The target is a WGR domain-containing protein from Sirenicapillariaceae.

Target sequence: MNATITTIRKVTLNFFDPSCNSNKVWIGTVTSDGKFIAEWGRVLEGSHRQSKTKQFPSISQAENELDKKIAEKLGLWLSIHRNR

Starting nanobody, numbered sequentially along the chain: QVQLQESGGGLVQAGGSLRLSCAASERTSSIFMMGWFRQGPGKEREFAAAISWDGGDTYYADSVKGRFTISRDNDKNTVYLQMNSLKPDDTAVYYCAAVRRRPTGRRPDSVINVYWGQGTQVTVSS

Modelled complex:
């Protein structure tokens, strides 16, 4: 009985934009078996969510992918150009 | 729960200056970054400037470096964008944004909320 998969890290990004009346969510999850799971959609009404899963050789590599996606989704980090 | 109110937009001649303000409805220690984005006619919303809350580090898009200065006033829950040497290409709706981290109380989860303001119009005439 060792198929227990645990969550190593989970980050929920909520975006609240009154200029276009938009509430969106993005969720990134890293699991103990090295998967990165992205889910996204509208927050409204128990939204229909899309999902994508990537398998990585290690938890560290999955966490690097999570950090990269957070930066992309926040916009601020992409525009700042993390020098070095 | 955080509401952002921009002010200071308007019409200005090229070469002129404007100062934008963005007031947050309440201060919390969980806001860790505030900044400004802008959207010109027919363009996508793009980053302009940001300031971190804990260290006061500032970040600028290449297109505004040397002309725009972001600052904050912790006592008034307000961030400012001083815009100098304005050009017609700076014409845009300027949006304030704030990034707040909210722990869920259970590790390993975290919640990051991104709040946008309604926007303030800046028009730079030639």

All structures and outcomes described here are computed predictions rather than measurements.

The first round makes the replacement P108→G in the binder's CDR3, and predicted binding is improved. The proline packs against target T7, I8 and R9 and shares a backbone hydrogen bond with K10. Glycine gives up these contacts and only grazes the target strand, while binder D109 gains a hydrogen bond to the K10 backbone. A more flexible residue may let the loop settle more easily along the strand. G108 is carried forward.

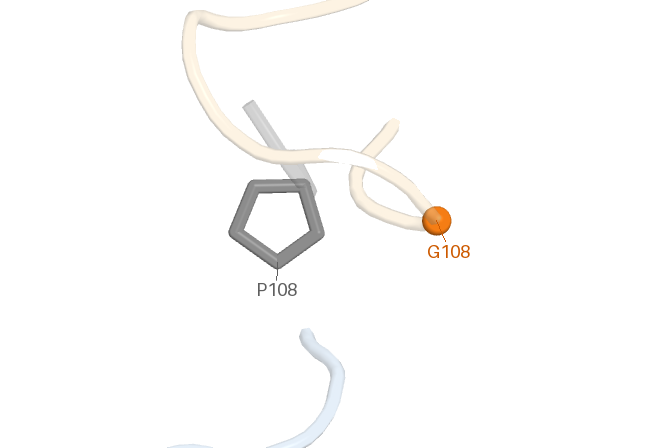
P108→G, with no target residue near enough to draw; in the close-ups, old side chains are gray, new ones orange and target residues blue. Each close-up shows one of several predicted models, with close polar atoms joined by dashes; the text counts only contacts that most of the models share.

Round two, G55→A in CDR2, is predicted to be tolerated, with essentially no change in binding. Neither residue makes a lasting contact with the target, so the added methyl group appears to have nothing to engage or disturb. The design keeps its glycine.

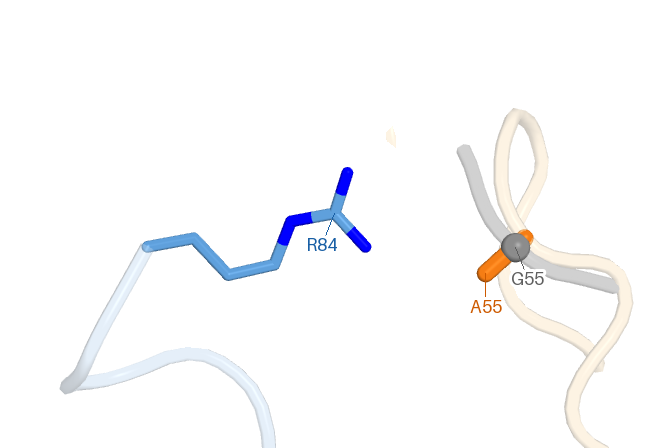
G55→A, shown with target R84.

In round three, N113→L in CDR3 is predicted to be severely damaging. The asparagine hydrogen-bonds to target N14 and packs against F16, whereas the leucine variant cannot be placed on the target with confidence. Its contacts are therefore unknown, although leucine's side chain cannot form hydrogen bonds and the loss of a polar partner for N14 is a plausible cause.

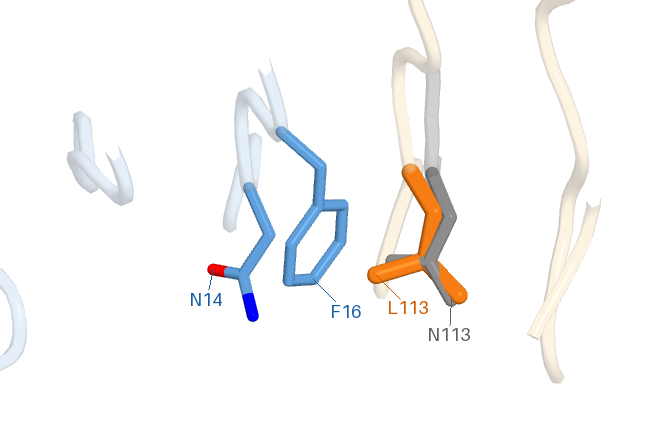
N113→L, shown with target N14 and F16.

Round four introduces D109→Q in CDR3 and yields a better predicted binder. Both side chains pack against target K10. The aspartate's hydrogen bond to the K10 backbone disappears, and binder G108 now forms a backbone hydrogen bond with that lysine. A negative charge is evidently not required beside K10, and the neutral amide may allow more regular pairing of the two main chains. Q109 joins G108 in the best design so far.

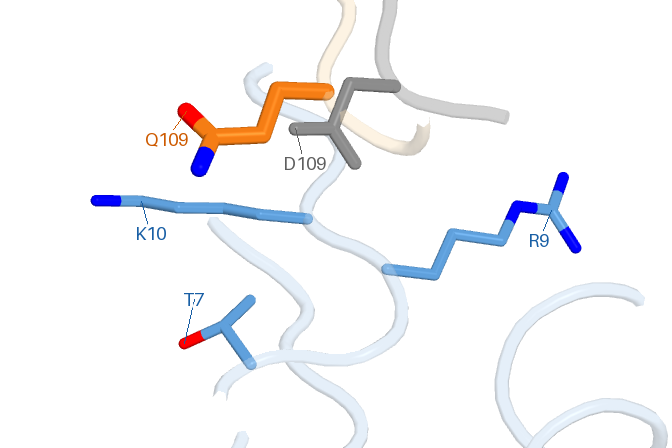
D109→Q, shown with target T7, R9 and K10.

With Y115→F, the CDR3 replacement of round five, predicted binding is reduced. Phenylalanine packs against target F16 just as tyrosine does. The only chemical difference is the hydroxyl group, and the contacts do not explain why its removal matters.

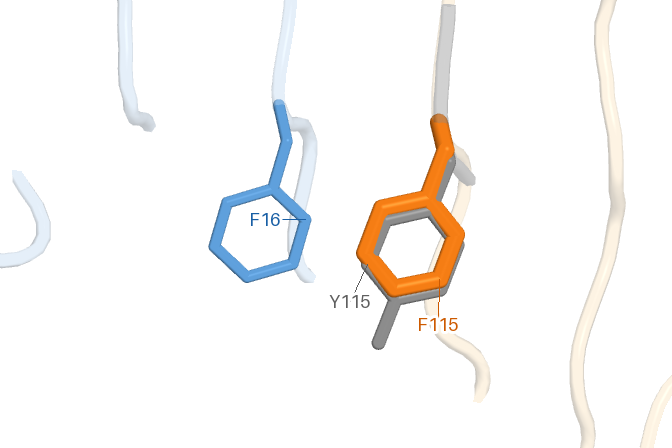
Y115→F, shown with target F16.

Round six tries Y115→E, which also gives a poorer predicted binder than the best design so far. The glutamate makes only glancing contact with target F16, and new packing of binder Y95 on target S19 and binder A97 on target W77 does not compensate. A charged side chain is probably a poor partner for the F16 ring, but since phenylalanine also falls short, aromatic packing alone cannot account for the preference for tyrosine.

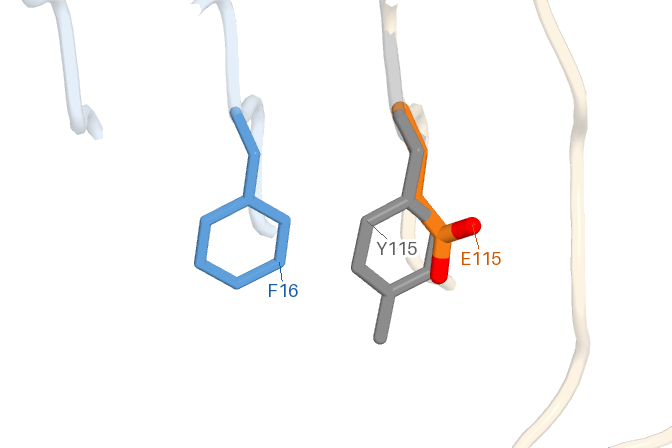
Y115→E, shown with target F16.

The CDR3 replacement V114→A, in round seven, is predicted to destabilize the complex. Alanine preserves the backbone hydrogen bonds to target N14 and F16 and still touches F15. Valine may fill the space against F15 more completely, and its β-branched side chain generally favors the extended conformation that strand pairing requires.

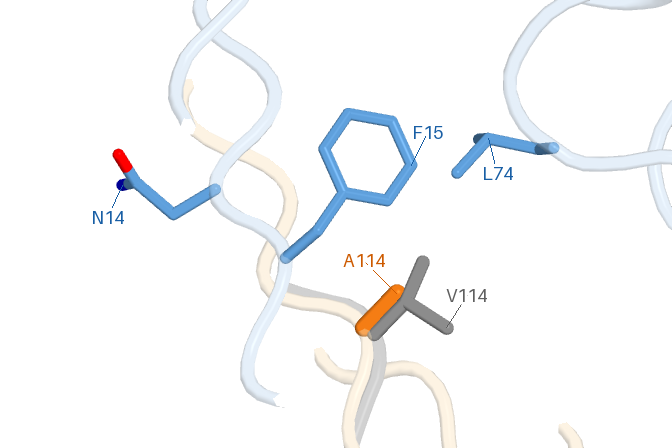
V114→A, shown with target N14, F15 and L74.

In round eight, V111→K in CDR3 produces a much poorer predicted binder. Valine only brushes target T12 and N14, and lysine only brushes T12, so the contacts say little about so large a loss. One possibility is that valine helps hold this stretch of the loop extended, a role for which a long, flexible, charged side chain is less suited.

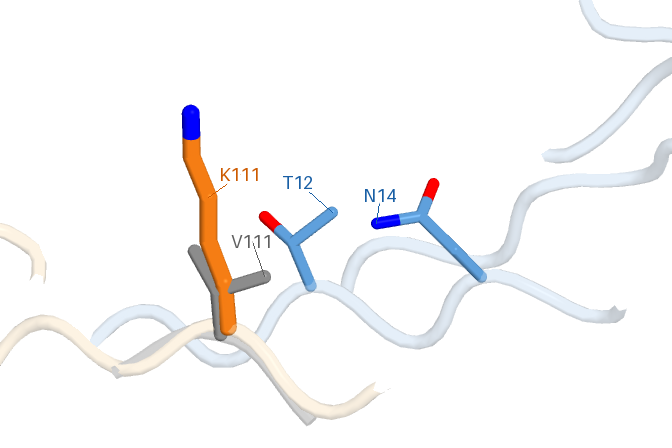
V111→K, shown with target T12 and N14.

Round nine turns to CDR2 with A50→L, and predicted binding is reduced. Alanine lies lightly against W77 in the target helix, while leucine packs against the neighboring L76. Elsewhere, the hydrogen bond from binder framework residue R45 to target S19 is lost. The larger side chain may nudge the binder enough to cost more than its new hydrophobic contact returns.

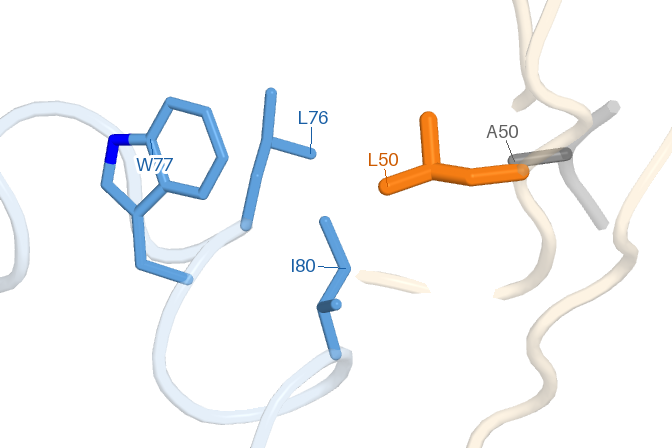
A50→L, shown with target L76, W77 and I80.

Predicted binding is essentially unchanged by N113→S in round ten. Serine keeps the hydrogen bond to target N14 but loses the packing on F16, while binder Y95, A97 and V111 gain packing on target S19, W77 and T12, respectively. Set beside the leucine result, this suggests that a small polar partner for N14 matters more here than contact with F16. With no gain from serine, asparagine stays.

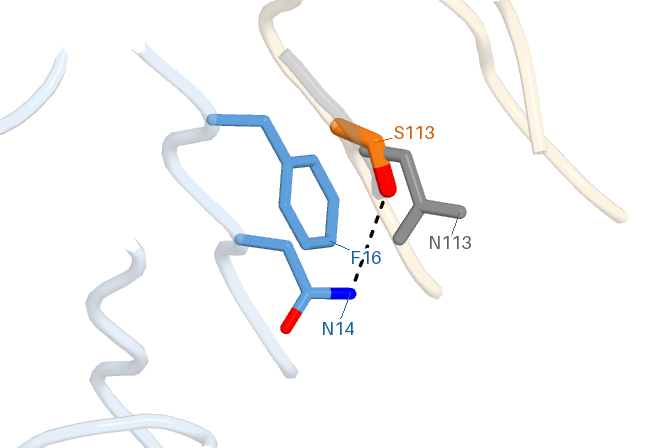
N113→S, shown with target N14 and F16.

Round eleven makes the CDR3 replacement I112→N, which is predicted to be damaging. Asparagine retains the backbone hydrogen bonds to target T12 and N14 and the packing on L13. It even adds a hydrogen bond to the T12 backbone, and binder V114 gains contact with target L74. The likely cost is that a polar amide now lies against a leucine, where isoleucine offers a matching hydrophobic surface.

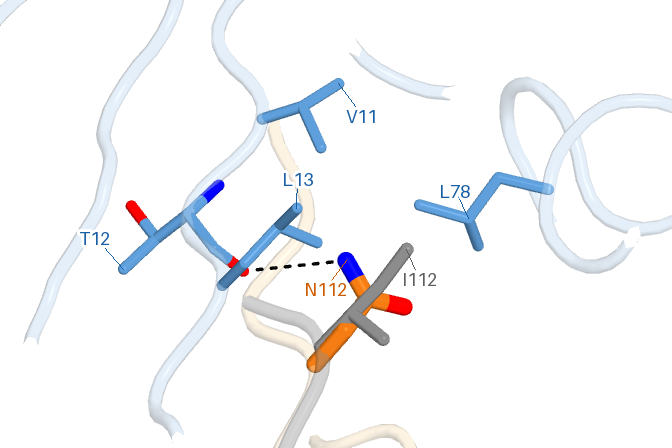
I112→N, shown with target V11, T12, L13 and L78.

In round twelve, N113→R is predicted to destabilize the complex greatly. As with leucine, no reliable binding arrangement emerges, so the fate of the contacts with target N14 and F16 cannot be read. Arginine is a capable hydrogen-bond donor, which implies that polarity alone is insufficient. The position seems to need a side chain that is also short and uncharged.

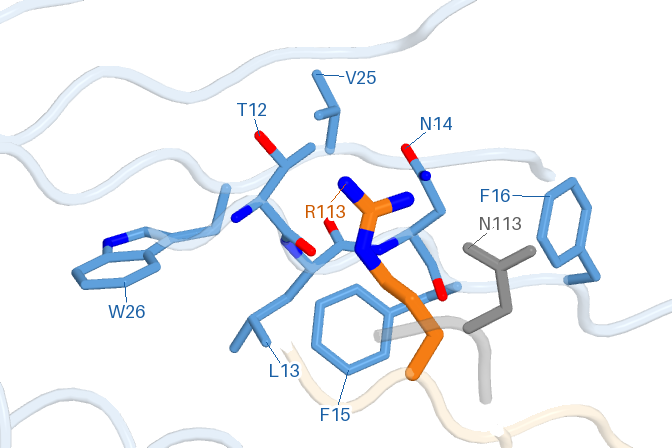
N113→R, overlaid on the earlier pose with target T12 to F16, V25 and W26.

Round thirteen tests G108→L, and predicted binding is sharply reduced. Leucine keeps the backbone hydrogen bond with target K10 and adds packing on I8. Both proline and leucine thus touch I8, yet both fare worse than glycine, suggesting that backbone freedom or lack of bulk is worth more here than side-chain contact.

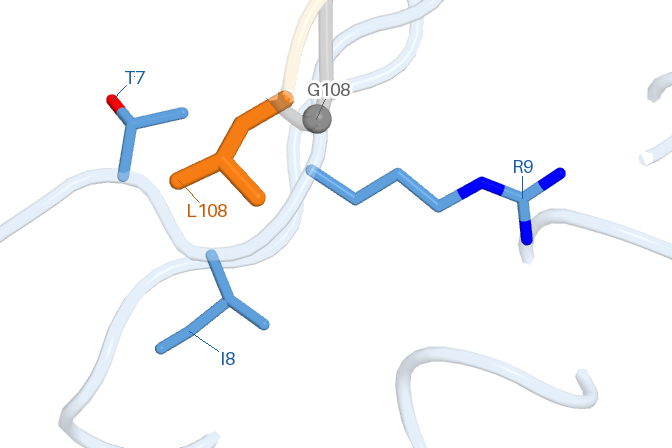
G108→L, shown with target T7, I8 and R9.

The replacement I112→H, in round fourteen, makes a far poorer predicted binder. The backbone hydrogen bonds to target T12 and N14 and the packing on L13 persist, and binder V111 gains contact with T12, but binder R45 loses its hydrogen bond to target S19. Like asparagine, histidine brings polar atoms against L13, and its rigid ring may be harder still to accommodate.

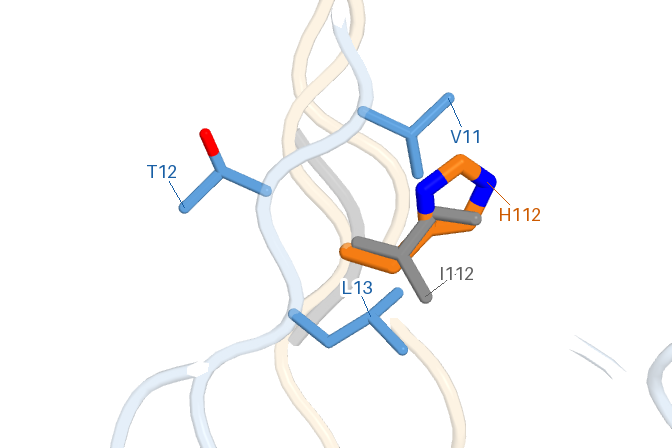
I112→H, shown with target V11, T12 and L13.

In round fifteen, D57→W in CDR2 is predicted to be highly damaging. The aspartate forms a salt bridge with R84, the last residue of the target sequence. Tryptophan finds no stable contact, and the binder shifts on the target. Loss of the charge pair, the bulk of the indole ring, or both may be responsible.

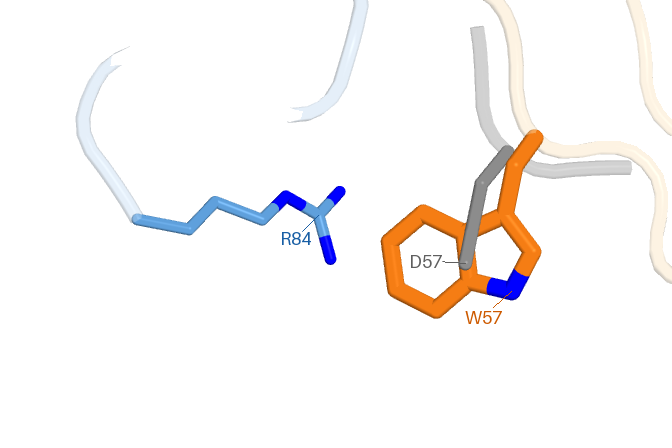
D57→W, shown with target R84.

Round sixteen places M33→R in CDR1 and is predicted to be advantageous. Methionine packs against W77 and I80 of the target helix. Arginine gives up the I80 contact but still packs on W77, and it adds hydrogen bonds to the W77 backbone and to H81. Binder Y95 and I112 also gain packing on target S19 and L74, respectively. Arginine probably suits this site because its aliphatic stem can lie against the tryptophan while its guanidinium group reaches polar partners. R33 is retained.

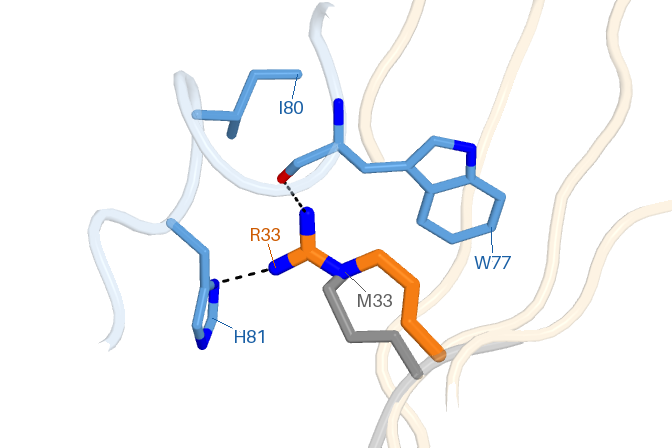
M33→R, shown with target W77, I80 and H81.

The best design overall combines P108→G, D109→Q and M33→R. It is a far better predicted binder than the starting nanobody, and its interface is modelled with confidence.

Final sequence: QVQLQESGGGLVQAGGSLRLSCAASERTSSIFRMGWFRQGPGKEREFAAAISWDGGDTYYADSVKGRFTISRDNDKNTVYLQMNSLKPDDTAVYYCAAVRRRPTGRRGQSVINVYWGQGTQVTVSS

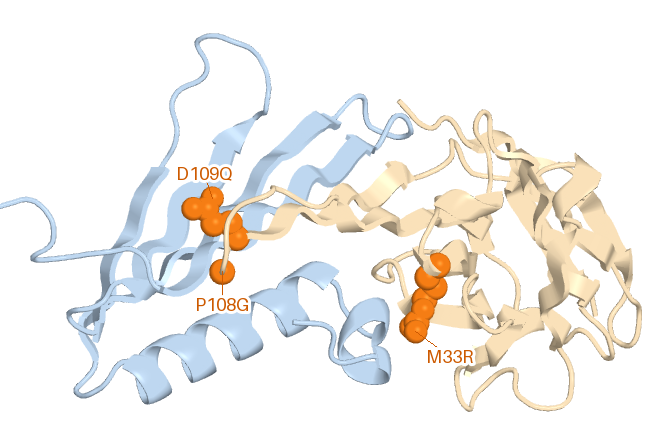
The final complex, with the target in pale blue, the binder in pale orange and the side chains that differ from the start as orange spheres.

The predictions favor a binder that pairs its CDR3 with the target strand from K10 to F16, using backbone hydrogen bonds from binder positions 108, 110, 112 and 114 and framework W116. Side chains still matter along this stretch, since several variants keep their backbone bonds and lose predicted binding. The preferred binder residues are glycine at 108, neutral glutamine at 109, valine at 111, and the β-branched hydrophobics I112 and V114 against target L13 and F15. Position 113 favors a small polar residue, asparagine or serine, to hydrogen-bond with target N14, and position 115 favors tyrosine against target F16.

On the target helix, the models favor arginine at binder position 33, which combines packing on W77 with hydrogen bonding to its backbone and to H81. Binder F37, A50, A97 and V99 also pack around that tryptophan, and binder Y59 covers target I80. Binder R45, never varied, forms a salt bridge with target D17 and a hydrogen bond with S19. Aspartate is preferred to tryptophan at binder position 57, although its salt bridge to target R84 is not among the final design's contacts.

The predictions argue against leucine at binder positions 50 and 108, lysine at 111, polar residues at 112, leucine or arginine at 113, and trimming the side chains at 114 or 115. An added contact is not enough to improve predicted binding, which appears to depend on side chains that match their target neighbors and let the two backbones pair without strain.